# Fitting a nanobody to the helical surface of ZapA

A tryptophan, with its broad indole ring, marks one end of a mostly helical site on ZapA, a cell division protein from Synergistota. Leucines and a phenylalanine line the middle, and two glutamates lie toward the other end. The binder is a 115-residue nanobody. All structures and binding effects described here are computed, and none is measured.

Target sequence: MTSSLRDVTIKVGRSVYHVRTSLDDESLLRVTTLMAEFTGELEHTLDQEKILLLLCLQLGWTLERIRSKIDGISEELEEQ

Starting nanobody: QVQLVESGGGLVQAGGSLRLSCAASGFTIETNVMYWYRQAPGKEREWVAAIFVLIGVTEYADSVKGRFTISRDNAKNTVYLQMNSLKPEDTAVYYCYVLRGGKYWGQGTQVTVSA

Co-folded model of the target and the binder:
């Protein structure tokens, strides 16, 4: 499994970004496909900055809900 | 399998209201962006409204702002489009749409607004 940094190109909404990452191609495809599912149909309708903001809000709230569930499970295991 | 089924279309006089429903199955709408599009005879399909269901953010085409409201009921896995102050120009087939591992359209529901 390779974890070396490499330069890749990522499209989000209307814009293309150059990024250095250690994600492999399969993981990168999964992440970018998920992002496109949230933003791809609005790219010609909303400002690029708003597209990025909505994506951040969507992912951030999803992560917070996951973290809360994990914290709850850990607390239950410690009480046993 | 992902399915979207629209309902609530019909014939209404200008100035009237209709509420469209889009019942989803095969996935939960909560973590998705749900869309309404419409297609008038002889025209290309155009975007009407979108909702980021999880965060409750809504967006509208300029032509419907202030008259149409997109909403959802997560317990029923259903998205709605409340259409008020209808105009003959709103006459179209209305489609529900989601992009989730593929592009999925409902069958459409006809809305006809008479002068």
């Amino acid at each position: 499994m390779t974890s070396s940094l490499r330069d890749v190109t990522i499209k989000v909404g209307r814009s293309v970004y150059h990024v250095r990452t250690s994600l492999d191609d399969e993981s990168l495809l999964r992440v970018t496909t998920l992002m496109a599912e949230f933003t791809g149909e609005l790219e010609h309708t909303l400002d690029q900055e708003k597209i990025l903001l909505l994506l951040c809000l969507q992912l951030g709230w999803t992560l917070e809900r996951i973290r809360s569930k994990i914290d709850g499970i850990s607390e239950e295991l410690e009480e046993q | 399998q992902v399915q979207l089924v629209e309902s609530g279309g019909g014939l209404v006089q200008a100035g009237g209201s209709l509420r469209l429903s889009c019942a989803a199955s095969g996935f939960t709408i909560e973590t998705n962006v749900m869309y309404w599009y419409r297609q008038a005879p002889g025209k290309e399909r155009e975007w009407v409204a979108a909702i980021f269901v999880l965060i409750g953010v809504t967006e509208y085409a300029d032509s419907v702002k202030g008259r149409f409201t997109i909403s959802r009921d997560n317990a029923k896995n259903t998205v709605y489009l409340q259409m008020n102050s209808l105009k003959p120009e709103d006459t179209a087939v209305y489609y529900c749409y989601v992009l989730r591992g593929g592009k999925y359209w409902g069958q459409g529901t006809q809305v006809t607004v008479s002068a």

Residues are numbered sequentially along each chain, without an antibody numbering scheme. At the outset, the binder's CDR2 loop covers the target's leucines and W61, CDR1 reaches target F38, E41, L42 and R65, and CDR3 lies against target E37 and E41. Each round mutates the working design, the best nanobody so far, and is judged against it.

## Round 1: I55V, V57I and E59D

Three CDR2 residues change together. Binder I55 rests on target L57 and W61, binder V57 touches target L54, and binder E59 lies against target L46 while forming a salt bridge with K50. There is reason to expect that these mutations make binding much weaker, and they are dropped.

The variant has no reliable placement on the target. The shorter aspartate may struggle to reach the lysine, but the three effects cannot be separated.

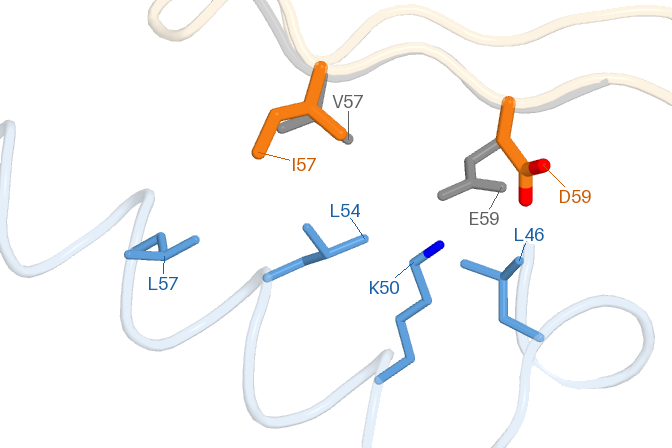
E59D and V57I, with the variant laid onto the earlier design's pose near target L46, K50, L54 and L57; old side chains are gray, new ones orange and target residues blue. These views use one predicted model apiece and draw its polar contacts as dashes; only those that persist from model to model count as bonds in the text.

## Round 2: I55F

An aromatic ring replaces the branched side chain of binder I55, which touches target L57 and W61. In the prediction, I55F appears to compromise binding, so isoleucine stays.

No convincing complex emerges. Phenylalanine is a chemically reasonable partner for leucine and tryptophan, so the difficulty may be fitting its bulk into the loop as it stands.

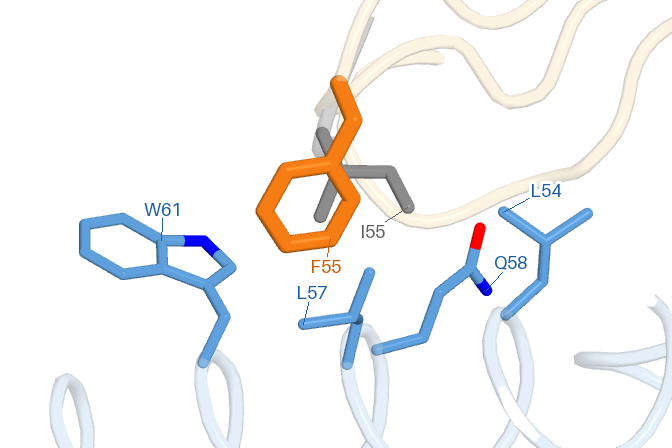
I55F beside target L54, L57, Q58 and W61.

## Round 3: N32S

Binder N32, in CDR1, has no lasting contact with the target and is exchanged for the smaller serine. N32S yields a binder predicted to grip ZapA about as firmly as the working design, and it is not adopted.

Serine makes no steady contact either. Swapping small polar residues here seems to leave the interface undisturbed.

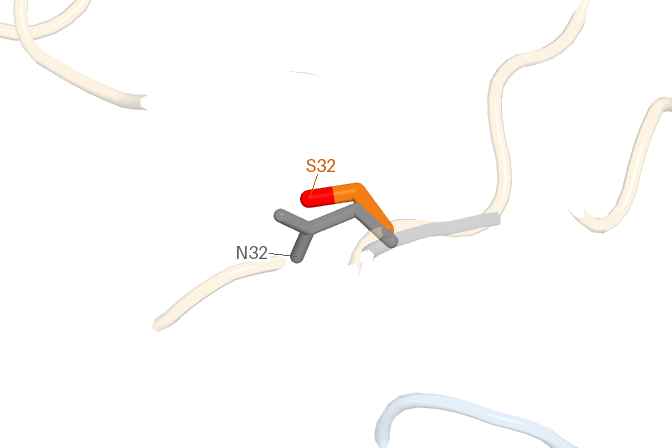
N32S, with no target residue close enough to be drawn.

## Round 4: Y97A

Binder Y97, in CDR3, lies against target E41 and hydrogen-bonds to it. Alanine removes both the ring and the hydroxyl. There is reason to expect that Y97A makes binding weaker, and tyrosine is retained.

The variant cannot be positioned with confidence. A methyl group can neither donate a hydrogen bond nor cover much of the glutamate, and either loss could matter.

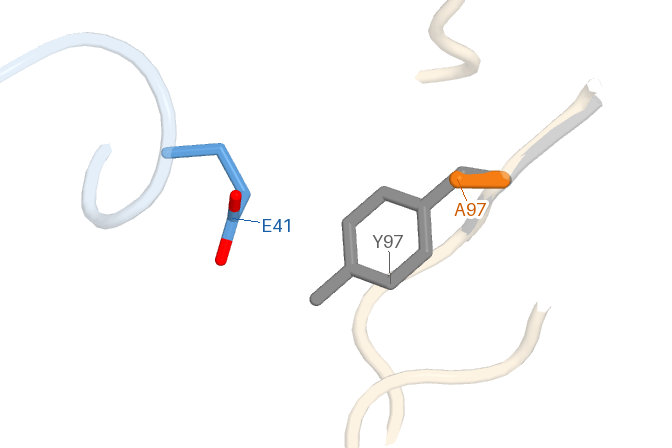
Y97A beside target E41.

## Round 5: F52G

Binder F52, in CDR2, presses against target L42 and L54, and glycine deletes its side chain. By the calculation, F52G appears to compromise binding severely, and it is discarded.

No dependable binding geometry remains. The ring probably fills the greasy space between the two leucines, where glycine would leave a cavity and a looser loop.

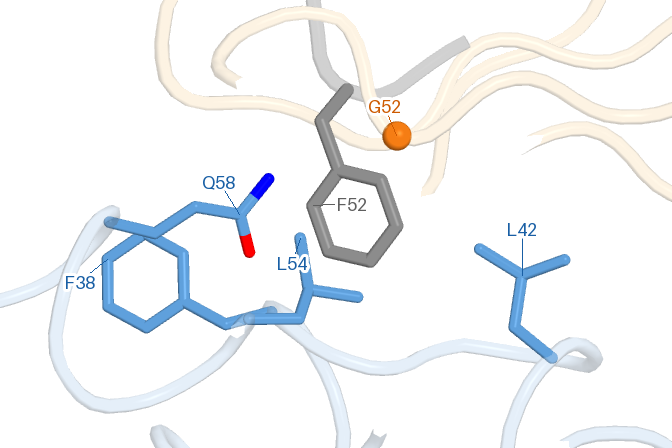
F52G among target F38, L42, L54 and Q58.

## Round 6: L99E

Binder L99, in CDR3, leans on target E37 and E41, and the mutation gives it a negative charge. L99E yields a binder predicted to grip the target far less firmly, so the working design is unchanged.

Its position on ZapA is unresolved. The likely cause is repulsion between the new carboxylate and the two already on the target.

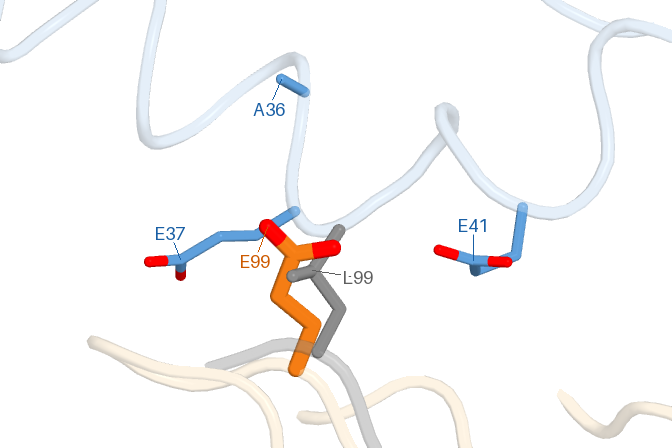
L99E near target A36, E37 and E41.

## Round 7: L99Y

The same binder leucine, against target E37 and E41, now becomes tyrosine. There is reason to expect that L99Y makes binding neither stronger nor weaker, and it is set aside.

The tyrosine touches E41 but no longer E37, and binder L54 loses contact with target T62. Position 99 apparently has room for a large neutral side chain, though size alone brings no evident benefit.

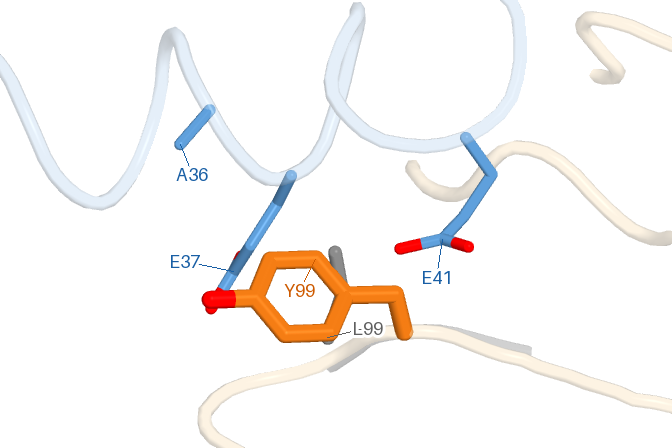
L99Y near target A36, E37 and E41.

## Round 8: I55G

Glycine strips binder I55 of the side chain that meets target L57 and W61. In the modelled complex, I55G appears to be roughly neutral, and it is not carried forward.

G55 has no steady contact, but its neighbors shift. Binder F52 and V53 now touch target Q58, with V53 adding a backbone hydrogen bond. Meanwhile binder A50, L54 and V57 lose their contacts with target L42, T62 and L54, respectively. The loop seems to resettle, with gains offsetting losses.

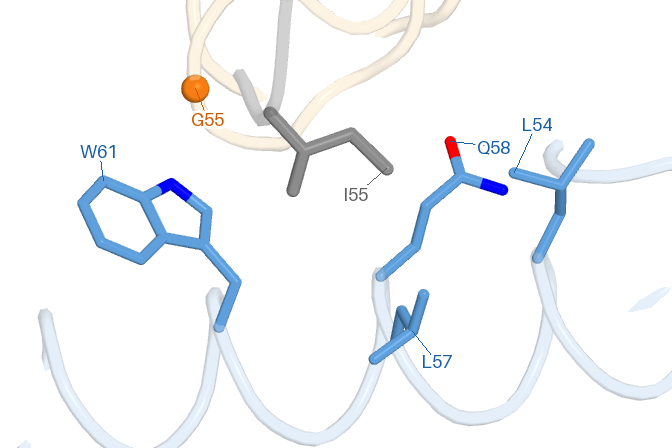
I55G beside target L54, L57, Q58 and W61.

## Round 9: L54H, I55V and R100S

In CDR2, binder L54 contacts target Q58, W61, T62 and R65, and binder I55 contacts target L57 and W61. In CDR3, binder R100 only grazes target E37. Mutating all three yields a binder predicted to grip far less firmly, and the set is rejected.

No trustworthy complex is found. A polar histidine, a shorter valine or the loss of positive charge near E37 could each contribute. I55V also appears in round 1, but is never tested alone.

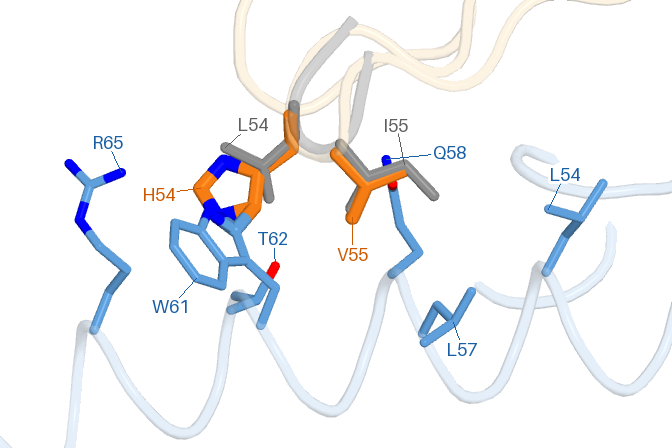
L54H and I55V near target L54, L57, Q58, W61, T62 and R65.

## Round 10: G101R

Binder G101, in CDR3, hydrogen-bonds to target E37 through its backbone. Arginine adds a long, positively charged side chain. There is reason to expect that G101R makes binding stronger, and it enters the working design.

R101 keeps the backbone bond and gains no steady contact, so the contacts do not explain the improvement. Longer-range attraction to the acidic patch is one possibility.

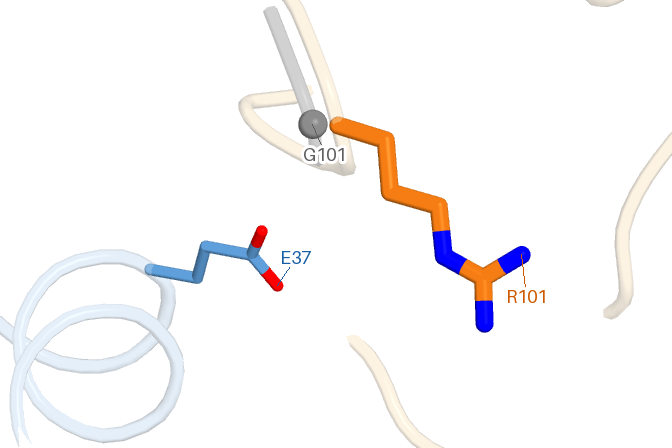
G101R beside target E37.

## Round 11: I55F

Phenylalanine again replaces binder I55 against target L57 and W61, now with R101 present. According to the prediction, I55F appears to compromise binding severely, and isoleucine remains.

As in round 2, the nanobody has no clear placement. The CDR2 sequence around the ring is the same as before, so any crowding there would presumably persist.

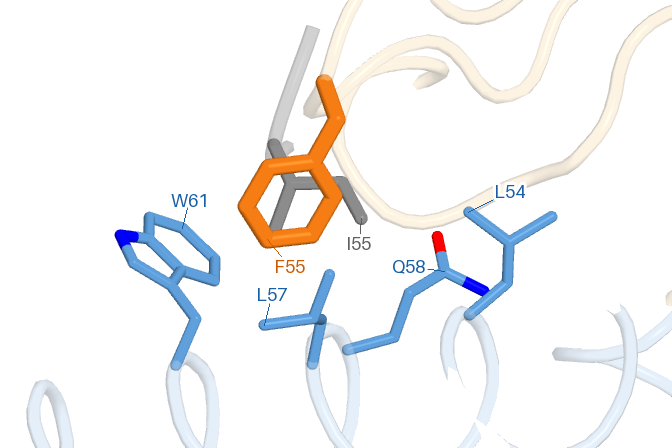
I55F in the R101 design, beside target L54, L57, Q58 and W61.

## Round 12: Y97I

Binder Y97, which touches and hydrogen-bonds to target E41, becomes the purely hydrophobic isoleucine. Y97I yields a binder predicted to grip less firmly than the working design, and it is dropped.

I97 makes no steady contact. Binder Y37 takes up a hydrogen bond to target E41, binder Y35 bonds to the backbone of target F38, and binder F52 reaches target T39, evidently without making up the loss. Together with Y97A, this suggests that tyrosine's reach and hydroxyl suit the glutamate.

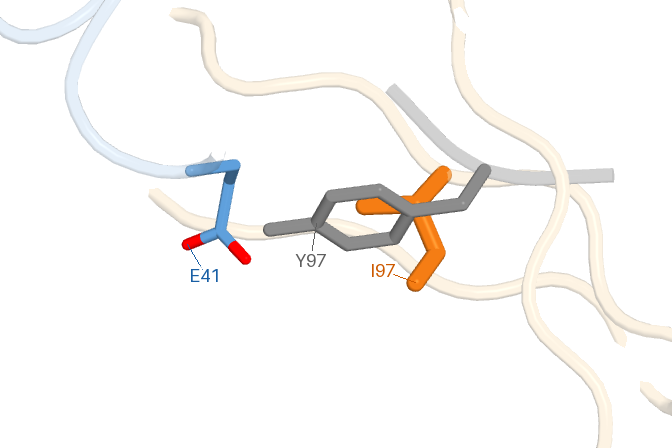
Y97I beside target E41.

## Round 13: R101F

Binder R101, whose backbone bonds to target E37, trades its charge for an aromatic ring. There is reason to expect that R101F makes binding weaker, so arginine stays.

F101 preserves the backbone bond, as both glycine and arginine do. That bond cannot distinguish the three residues, and arginine's advantage more plausibly comes from charge than from bulk.

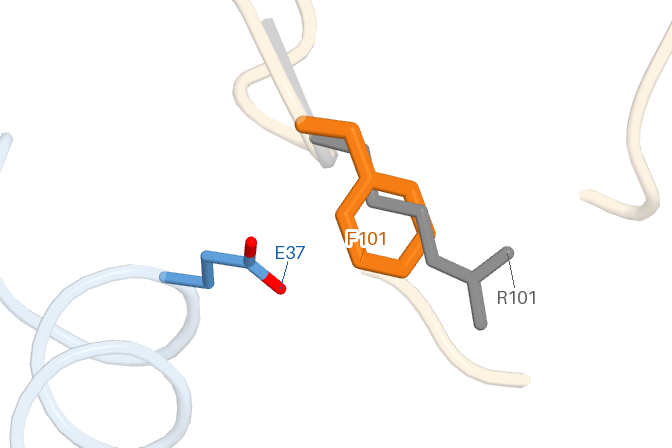
R101F beside target E37.

## Round 14: L99R

Binder L99, resting on target E37 and E41, now receives a positive charge. By the calculation, L99R appears to boost binding, and it joins R101 in the working design.

R99 keeps both contacts, extends to target A36 and forms a salt bridge with E41. Binder F52 also gains target T39, and binder I55 gains target Q58. Charge complementarity fits the whole series at position 99: relative to leucine, the predictions disfavor glutamate, tolerate tyrosine and favor arginine.

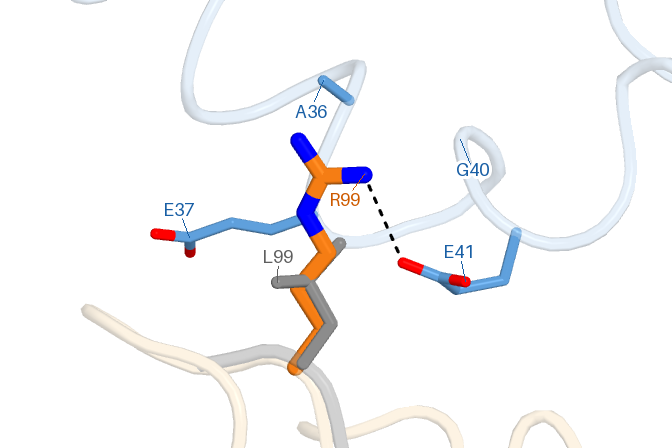
L99R near target A36, E37, G40 and E41.

## Round 15: L54G

Glycine removes the side chain of binder L54, which touches target Q58, W61, T62 and R65. L54G yields a binder predicted to grip about as firmly as the working design, and it is not adopted.

G54 merely brushes target W61, but binder E30 now lies against that tryptophan and binder F52 reaches target Q58. These contacts may compensate, making the leucine dispensable despite its many neighbors.

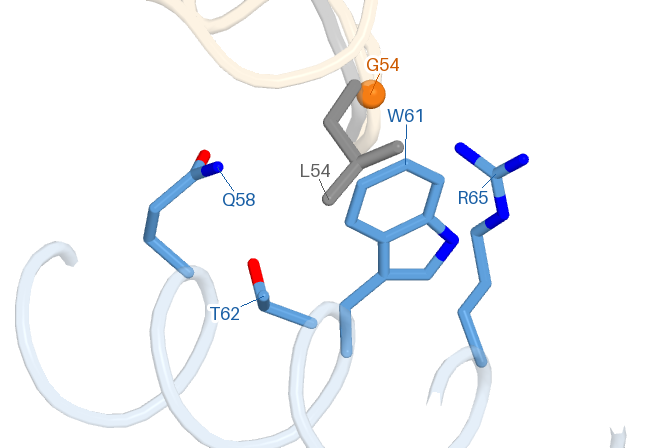
L54G near target Q58, W61, T62 and R65.

## Round 16: T31G, L54G and I55F

Binder T31, in CDR1, lightly touches target F38, Q58 and R65. Binder L54 contacts target Q58, W61, T62 and R65, while binder I55 contacts target L57, Q58 and W61. There is reason to expect that mutating the three together makes binding stronger, and all are kept.

G31 grazes target F38, Q58 and W61. The G54 backbone hydrogen-bonds to W61, and F55 sits against target L57, Q58 and W61. Binder E30 and F52 gain the same contacts as in round 15, while binder A50 loses target L42.

Alone, L54G is predicted to be neutral and I55F, in earlier designs, harmful. Glycine may give the neighboring ring the room or backbone freedom it needs. However, T31G is never tested separately, and R99 is absent from the earlier I55F variants, so no single mutation can take the credit.

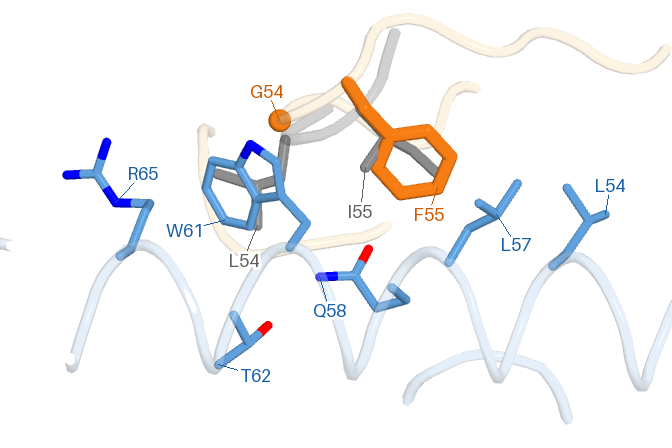
I55F and L54G near target L54, L57, Q58, W61, T62 and R65.

## The resulting design

The best design overall carries T31G, L54G, I55F, L99R and G101R. It is predicted to bind far better than the starting nanobody, with moderate confidence in the modelled interface.

Final nanobody: QVQLVESGGGLVQAGGSLRLSCAASGFTIEGNVMYWYRQAPGKEREWVAAIFVGFGVTEYADSVKGRFTISRDNAKNTVYLQMNSLKPEDTAVYYCYVRRRGKYWGQGTQVTVSA

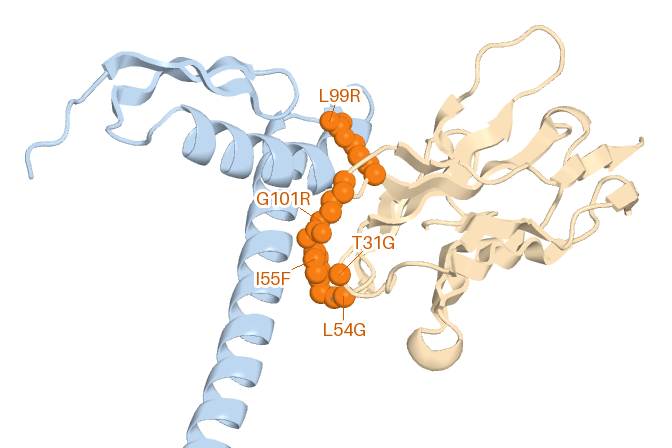
The whole final complex, with the target pale blue, the binder pale orange and side chains that differ from the start as orange spheres.

## What ZapA asks of a binder

At target E37 and E41, the predictions favor arginines at binder positions 99 and 101, with tyrosine at 97 to hydrogen-bond to E41. They disfavor an acid at 99, alanine or isoleucine at 97, and phenylalanine in place of R101.

In the hydrophobic middle, they favor keeping the bulk of binder F52 against target L42 and L54 and avoiding glycine there. Binder V33, Y35, W47 and V57 complete this surface, and binder E30 and E59 form salt bridges with target R65 and K50, although none of these is tested alone.

Around target W61, the predictions favor phenylalanine at binder position 55 together with glycines at 54 and 31. They disfavor the same ring in designs that retain binder L54 and T31, so these positions are best chosen as a set.